The target was an alpha helical domain-containing protein from the Asgard group.

Target sequence: MTGIDSDSRIIFAEGITKYFTELVKSKRIPLTLNRPKIQSRISEINSKLMSLKWSYKPLEQILHSKDLRDIEISAKDIFDSFPEKWDEILSTRGIEGKNTSAILVFIRDFFYRLRERLTNGFSDDFADAIDILCGEVLSVENLDQKNWKCLVTDGVARYHVATNIAGLKKGDIVPIAKLPSQIIHGVHSEGMFLGSPDPSKYSSDDVGKRPELTDKELGQARGILERYFTGKK

Starting nanobody, numbered sequentially along its chain: EVQLVESGGGLVQPGRSLTLSCAASGFLKNVLWMGWYRQAPGKQRELVAAINDGKSNYADSVKGRFTISRDNAKNSIYLQMNSLRPEDTALYYCARLEITSGRLKYVWGQGTQVTVSS

Backbone model:
Amino acid sequence: MTGIDSDSRIIFAEGITKYFTELVKSKRIPLTLNRPKIQSRISEINSKLMSLKWSYKPLEQILHSKDLRDIEISAKDIFDSFPEKWDEILSTRGIEGKNTSAILVFIRDFFYRLRERLTNGFSDDFADAIDILCGEVLSVENLDQKNWKCLVTDGVARYHVATNIAGLKKGDIVPIAKLPSQIIHGVHSEGMFLGSPDPSKYSSDDVGKRPELTDKELGQARGILERYFTGKK
Amino acid sequence: EVQLVESGGGLVQPGRSLTLSCAASGFLKNVLWMGWYRQAPGKQRELVAAINDGKSNYADSVKGRFTISRDNAKNSIYLQMNSLRPEDTALYYCARLEITSGRLKYVWGQGTQVTVSS
Repeated sequence: MTGIDSDSRIIFAEGITKYFTELVKSKRIPLTLNRPKIQSRISEINSKLMSLKWSYKPLEQILHSKDLRDIEISAKDIFDSFPEKWDEILSTRGIEGKNTSAILVFIRDFFYRLRERLTNGFSDDFADAIDILCGEVLSVENLDQKNWKCLVTDGVARYHVATNIAGLKKGDIVPIAKLPSQIIHGVHSEGMFLGSPDPSKYSSDDVGKRPELTDKELGQARGILERYFTGKK
Repeated sequence: EVQLVESGGGLVQPGRSLTLSCAASGFLKNVLWMGWYRQAPGKQRELVAAINDGKSNYADSVKGRFTISRDNAKNSIYLQMNSLRPEDTALYYCARLEITSGRLKYVWGQGTQVTVSS
């Protein structure tokens, strides 16, 4: 039985909080930051996540809870404390800066939309903790014989995805999982494709919408997500 | 597959103490936390105590009276219950939250009855 204490978004939030703490403690964010304030707000988010996790409240009470509002406020306080246009500043710092910017955007968007992610009920599936949606391939660049860099849109924003899937072309509609960015083959990759284009399944009308996917199609994304909380050191 | 086996429940008088034990068999990989839940008749199951890598958390109603501990060598957790009250009467379950293939799953024991009565 799935309740708040076994909800994938809450458990993933705990993993993201730990990752964010480590990111701030390291010098991987080349910005002038109020690090004590940010660490204090991350600690508050973690405390409130624990309170929610062990509250035993039904979904409606969680959605209207002070604890969930406090998480939202703390996340806003963190990112409001960043320098103006911090994502643009980071983008001038080469591939590492672009990767760090993408990670921070992922963390911000995760916490800013946490309430939204919960509205459809508790879930034991980590695929429900992230955005899985159809994307349109805008460009494909060959990186080497086996790897490509794709620019992809969900209809709102653009993302870079490194892939080993051959034959992708501009205009293809492909399911993607949006993930914390990693540097892969010299490219900051903000997600992964969860299958191949299939015009009988996906059209331009599906861009930005969540496709129906099988467990096999979701498998690699689920595996990557669970690393944030299994304690692999 | 993992099995959880509780022991140590029984009938005790108010103010007395009782120790519950929970032994786990099987793999310990991908365990996020372990804990004790309880359910009294007509009430919802509630967390009593949880332990995760040296951190413990307790329901407000048992703080200062109950202590959770873990013995990694025996793959077991324990609940020391002191100053028992009639309202502690419940079926106590050992539970373990696991992750496999991107899914979260509770593993539950059968439960052990604790009855606090004059």

All structures and binding effects described here were computed, not measured.

In the first round, Leu104Phe was expected to leave binding essentially as it was. In CDR3, Leu104 lay against target Ser6, Ser8, Ile11, Asp124 and Phe126. Phenylalanine traded Ser6 for Phe229 and kept the backbone hydrogen bond to Asp124, although binder Gly102 lost its bond to target Glu226. The site apparently had room for a larger hydrophobic group without rewarding it, and the starting design was retained.

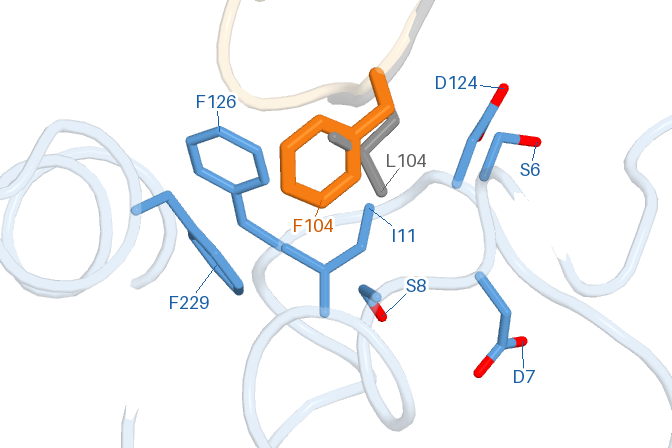
Leu104Phe, with the old side chain in gray, the new one in orange and target residues, including Ile11, Phe126 and Phe229, in blue. The close-ups each come from a single predicted structure, whose polar contacts are dashed; the description keeps to bonds found in a majority of the models.

As a result of Gly102Ile, much of the predicted affinity was lost. The backbone of this CDR3 glycine had hydrogen-bonded to target Phe126 and Glu226, whereas the variant could not be placed reliably on the target. Such a close backbone approach probably left no space for a branched side chain.

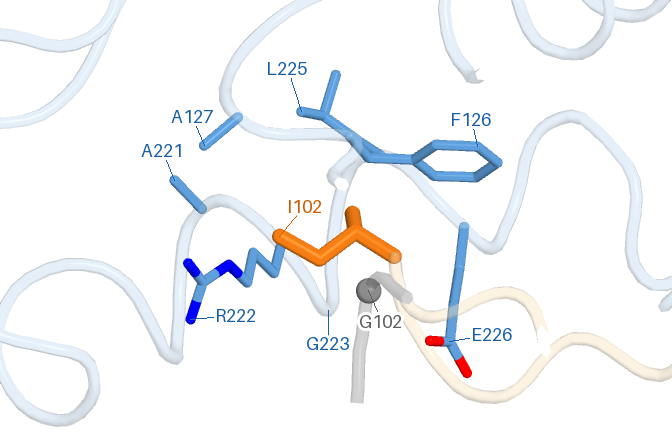
Gly102Ile, laid onto the earlier design's pose, near target Phe126, Arg222 and Glu226.

The next round evaluated Tyr106Asp, which was predicted to bind about as strongly as the starting design. The CDR3 tyrosine had hydrogen-bonded to target Asp5 and rested against Ser6; aspartate only grazed Met1, Thr2 and Ser6. New contacts from binder Asn30 to target Glu226 and from binder Trp33 to target Asp5 may have compensated. The mutation was not kept.

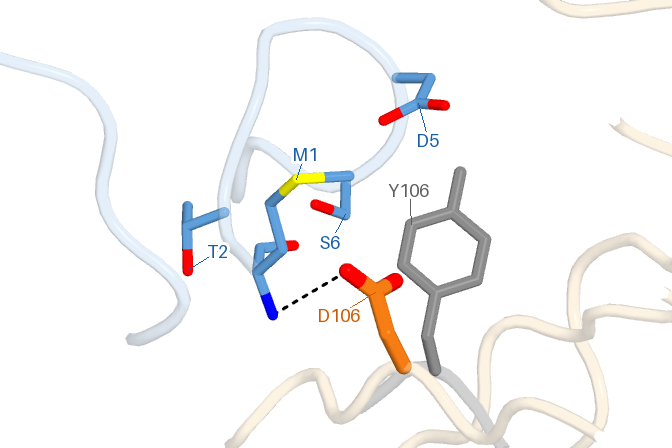
Tyr106Asp beside target Met1, Thr2, Asp5 and Ser6.

Modelled binding by the Ile99Asp variant resembled that of the starting design. In CDR3, isoleucine had touched target Phe126, Glu226 and Phe229. Aspartate gave up Phe229 and brought a negative charge close to Glu226, which lost its hydrogen bond with binder Gly102. These seemingly unfavorable changes did not explain the neutral result, and isoleucine stayed.

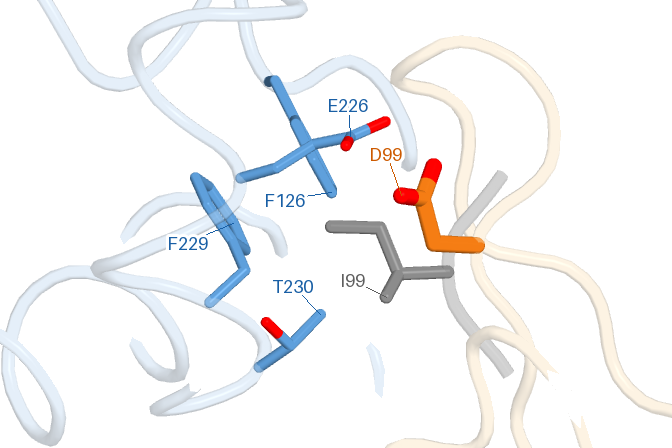
Ile99Asp beside target Phe126, Glu226 and Phe229.

Applied to the starting design, Leu104Lys strongly disfavored predicted binding, and no dependable arrangement of the complex emerged. Leucine and phenylalanine had both fitted against target Ile11 and Phe126, so the likely fault was the cost of burying a charge among nonpolar side chains.

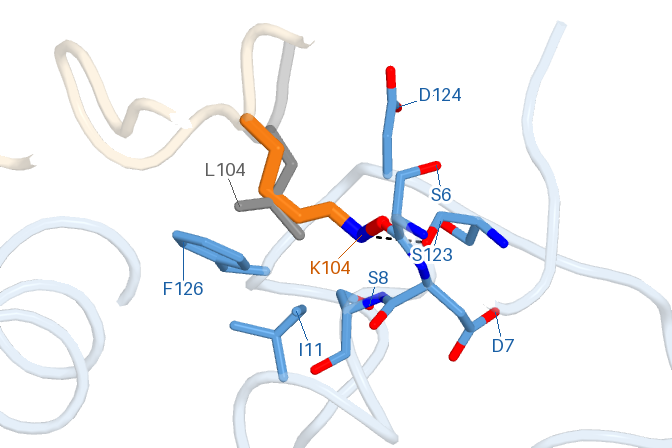
Leu104Lys among target Ser8, Ile11, Asp124 and Phe126.

Gly102Leu came next, and the result was a far looser binder in the prediction. As with isoleucine, the model gave no trustworthy placement to account for the backbone bonds with target Phe126 and Glu226. Moving the branch farther from the backbone had not helped, suggesting a need for glycine's small size or conformational freedom.

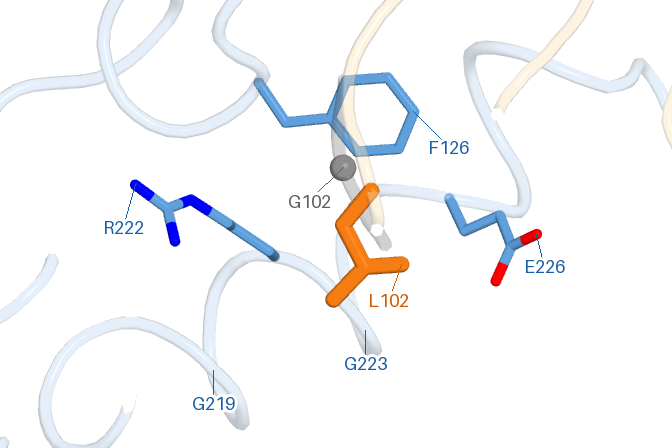
Gly102Leu near target Phe126, Arg222, Gly223 and Glu226.

Ala50Met was expected to make little difference to binding. At this CDR2 position, methionine preserved alanine's contact with target Trp54 and also reached the target's own Met50. The added nonpolar contact brought no evident benefit, so alanine remained.

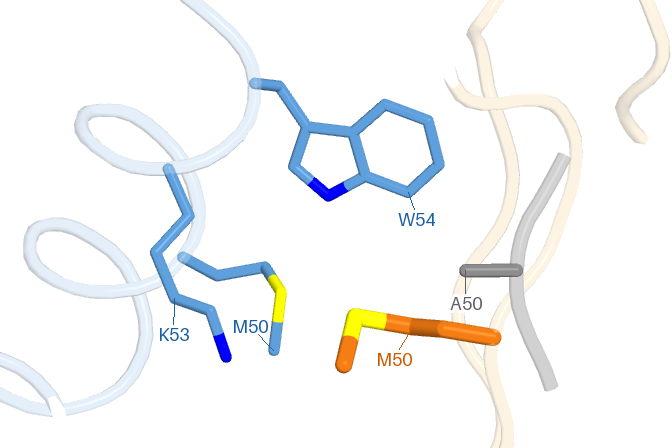
Binder Ala50Met facing target Met50, Lys53 and Trp54.

With Asn57His/Leu97Val, computed affinity was lost relative to the starting design. In CDR2, His57 added target Met50 to the existing contact with Trp54. In CDR3, the shorter Val97 withdrew from target Ser6 and found no stable partner, while binder Tyr37 lost its hydrogen bond to target Asp5. Poorer filling at position 97 was a plausible cause, but neither mutation was tested alone.

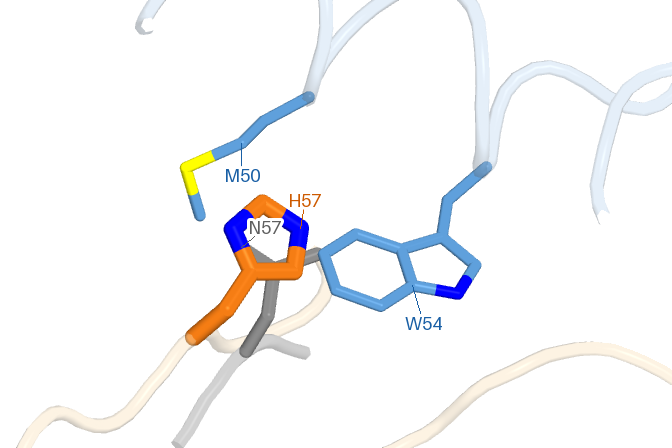
Asn57His beside target Met50 and Trp54.

When Trp33His was evaluated, the variant was predicted to bind far more strongly than the starting design. The bulky CDR1 tryptophan had only brushed target Asp5, Lys53 and Trp54. Histidine settled against Lys53 and Trp54 and hydrogen-bonded to Lys53, suggesting that a compact, polar ring suited this spot. The gain came despite the loss of the bond between binder Tyr37 and target Asp5, and His33 was carried forward.

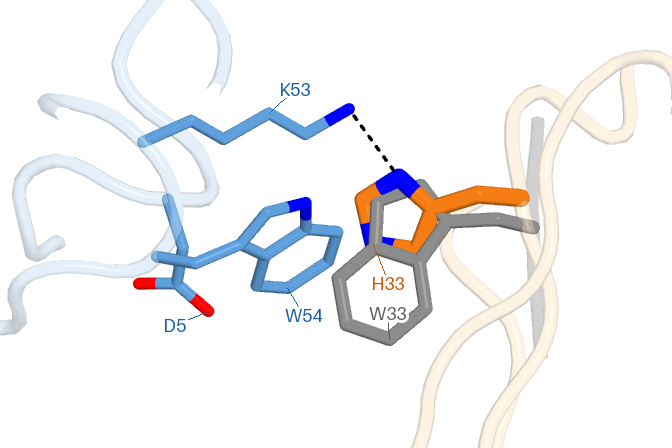
Trp33His beside target Asp5, Lys53 and Trp54.

Predicted binding by the Leu97Ile variant trailed that of the best design so far. Leucine had contacted target Ser6 and Ile11, whereas isoleucine contacted Asp5 and Ser6. Binder Tyr37 regained its bond to Asp5, but binder His33 lost its bond to target Lys53 and binder Leu32 left target Phe229. Branching nearer the backbone may have disturbed the neighboring CDR1, and leucine was kept.

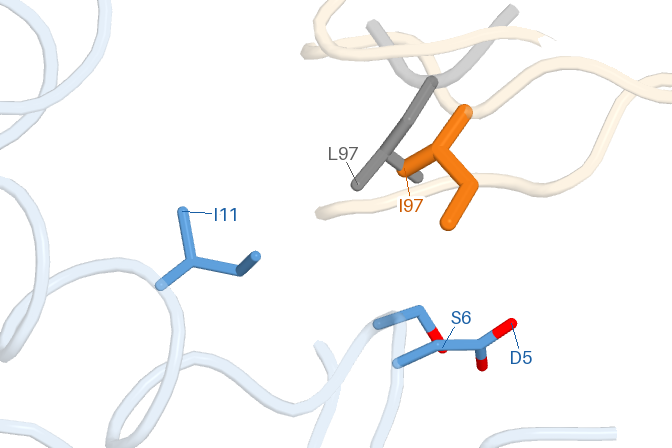
Leu97Ile near target Asp5, Ser6 and Ile11.

Applied to the best design so far, Asn52Gln/Asn57Phe favored binding in the model. In CDR2, Asn52 had scarcely reached target Lys53, but the longer glutamine hydrogen-bonded to Glu14, Lys53 and Trp54. Phe57 covered target Met50 as well as Trp54, and binder Tyr37 re-engaged target Asp5 and Tyr56. Greater polar reach and better nonpolar cover could both have contributed, and the mutations were carried forward together.

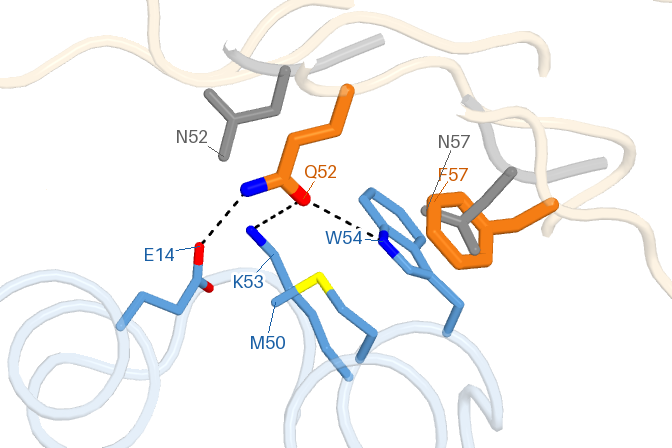
Asn52Gln/Asn57Phe with target Glu14, Met50, Lys53 and Trp54.

Leu32Val was then examined and gave a binder predicted to be about as tight as the best design so far. In CDR1, valine kept leucine's contact with target Ile11 and added Phe229. However, binder Tyr37 released target Asp5 and Tyr56, and binder Gln52 lost its bond to target Trp54. The changes may have cancelled, and the mutation was set aside.

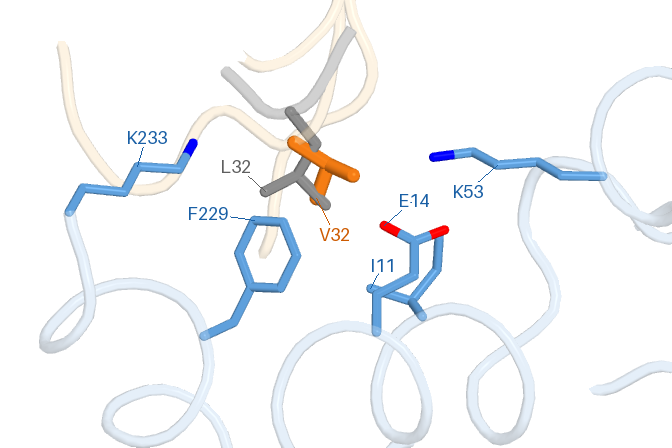
Leu32Val near target Ile11, Glu14 and Phe229.

Phe57Val/Ile99Arg was expected to weaken binding greatly, and the variant's position on the target was uncertain. Valine removed the ring that had covered target Met50 and Trp54, while arginine put a long, charged chain where isoleucine had met target Phe126 and Glu226. Either could have been responsible, although the earlier tolerance of Asp99 argued against a strict need for a nonpolar residue there.

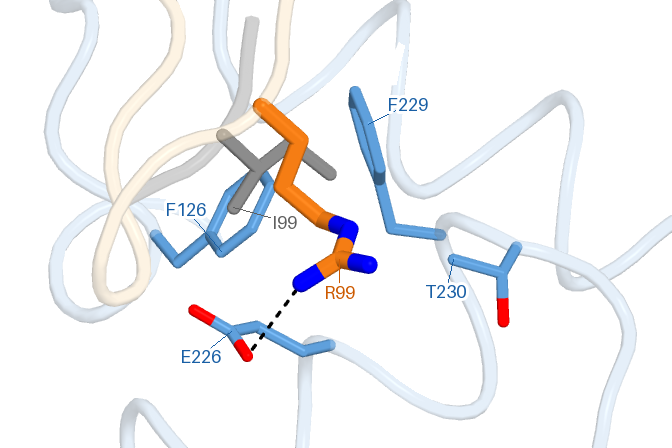
Ile99Arg near target Phe126, Glu226 and Phe229.

As a result of Tyr106His, predicted affinity was gained, and the variant became the best design so far. Histidine kept the hydrogen bond to target Asp5 without tyrosine's close packing against Asp5 and Ser6. Binder His33 switched its hydrogen bond from target Lys53 to the backbone of Asp5, and binder Gln52 lost its bond to target Trp54. A smaller hydrogen-bonding ring may have fitted more easily, though the contacts did not clearly account for the gain.

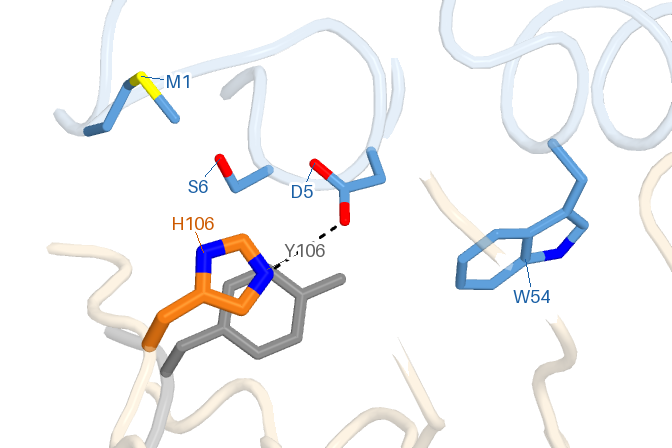
Tyr106His beside target Met1, Asp5 and Ser6.

Computed binding by the Gln52Ser/Ser101Ala variant fell behind that of the best design so far. Ser52 lost glutamine's hydrogen bonds to target Glu14 and Lys53, whereas Ala101 in CDR3 preserved the backbone bond to target Glu226. This pointed to the shortened side chain at position 52, without isolating its effect.

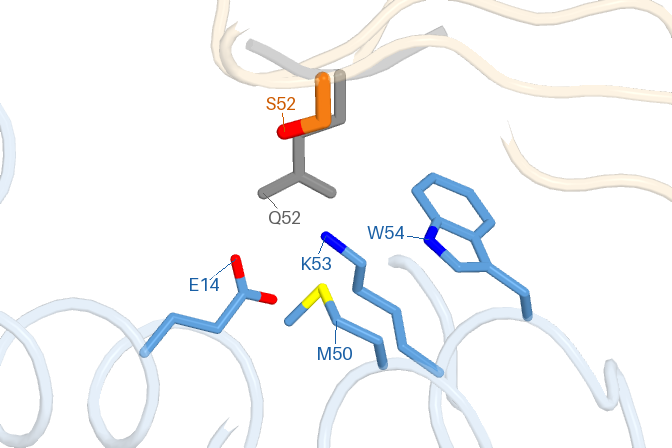
Gln52Ser near target Glu14, Lys53 and Trp54.

Introduced into the best design so far, Leu32Val/Ala50Val disfavored predicted binding. Val32 still touched target Phe229 and Val50 still touched target Trp54, but binder Phe57 lost target Met50, and binder Tyr37 moved its hydrogen bond from target Asp5 to Tyr56. Because Leu32Val and Ala50Met had each been neutral in earlier designs, branching near the backbone at position 50 was a possible, unproven cause.

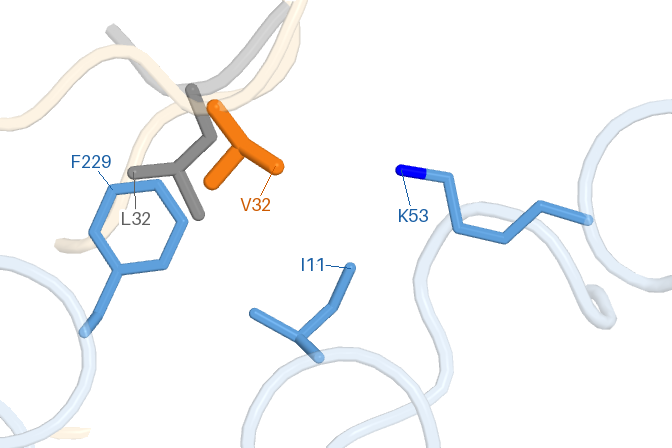
Leu32Val near target Ile11, Lys53 and Phe229.

Leu32Met was evaluated, and the resulting binder was modelled to be about as tight as the best design so far. Leucine had rested on target Phe229, while methionine only skimmed Ile11 and Phe229. That contact therefore seemed to contribute little, and leucine was retained.

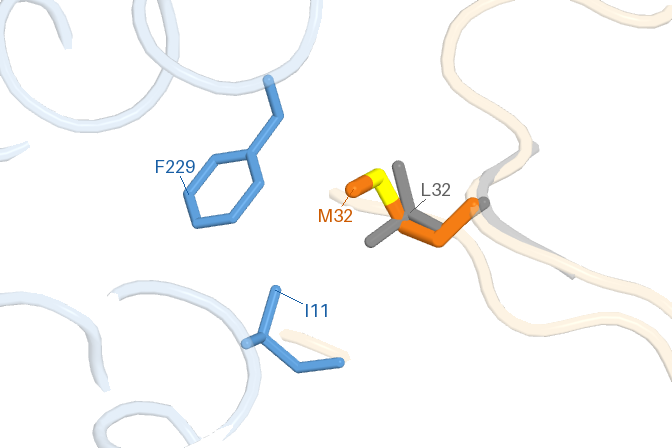
Leu32Met beside target Ile11 and Phe229.

The best design overall carried Trp33His/Asn52Gln/Asn57Phe/Tyr106His. It had a confidently modelled interface and was predicted to bind far better than the starting nanobody.

Its sequence: EVQLVESGGGLVQPGRSLTLSCAASGFLKNVLHMGWYRQAPGKQRELVAAIQDGKSFYADSVKGRFTISRDNAKNSIYLQMNSLRPEDTALYYCARLEITSGRLKHVWGQGTQVTVSS

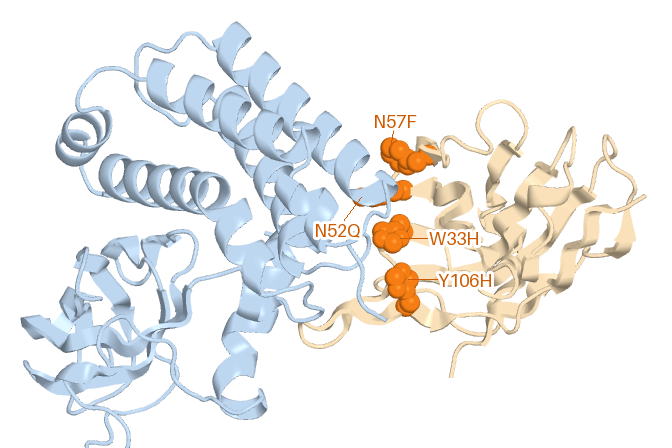
The final complex, with the target in pale blue, the binder in pale orange and side chains differing from the start as orange spheres.

The predictions favored a CDR3 whose backbone bonded to target Asp124, Phe126 and Glu226, with glycine at 102 and a hydrophobic leucine or phenylalanine at 104. Between them, binder Arg103 formed salt bridges to target Asp124, Asp125 and Asp215, although it was never varied. Around target Asp5, Lys53 and Trp54, the predictions preferred compact histidines at binder positions 33 and 106 to the larger aromatic residues. They also favored the pairing of a long polar Gln52, reaching target Glu14 and Lys53, with an aromatic Phe57 over target Met50 and Trp54. Leucine was preferred at binder position 97, while position 32 accepted several nonpolar side chains.

The clearest things to avoid, by these predictions, were bulk at 102 and a positive charge at 104, followed by branching near the backbone at 97. Short side chains at 52 or 57, valine at 50 and arginine at 99 were also suspect, but each was disfavored only alongside another mutation.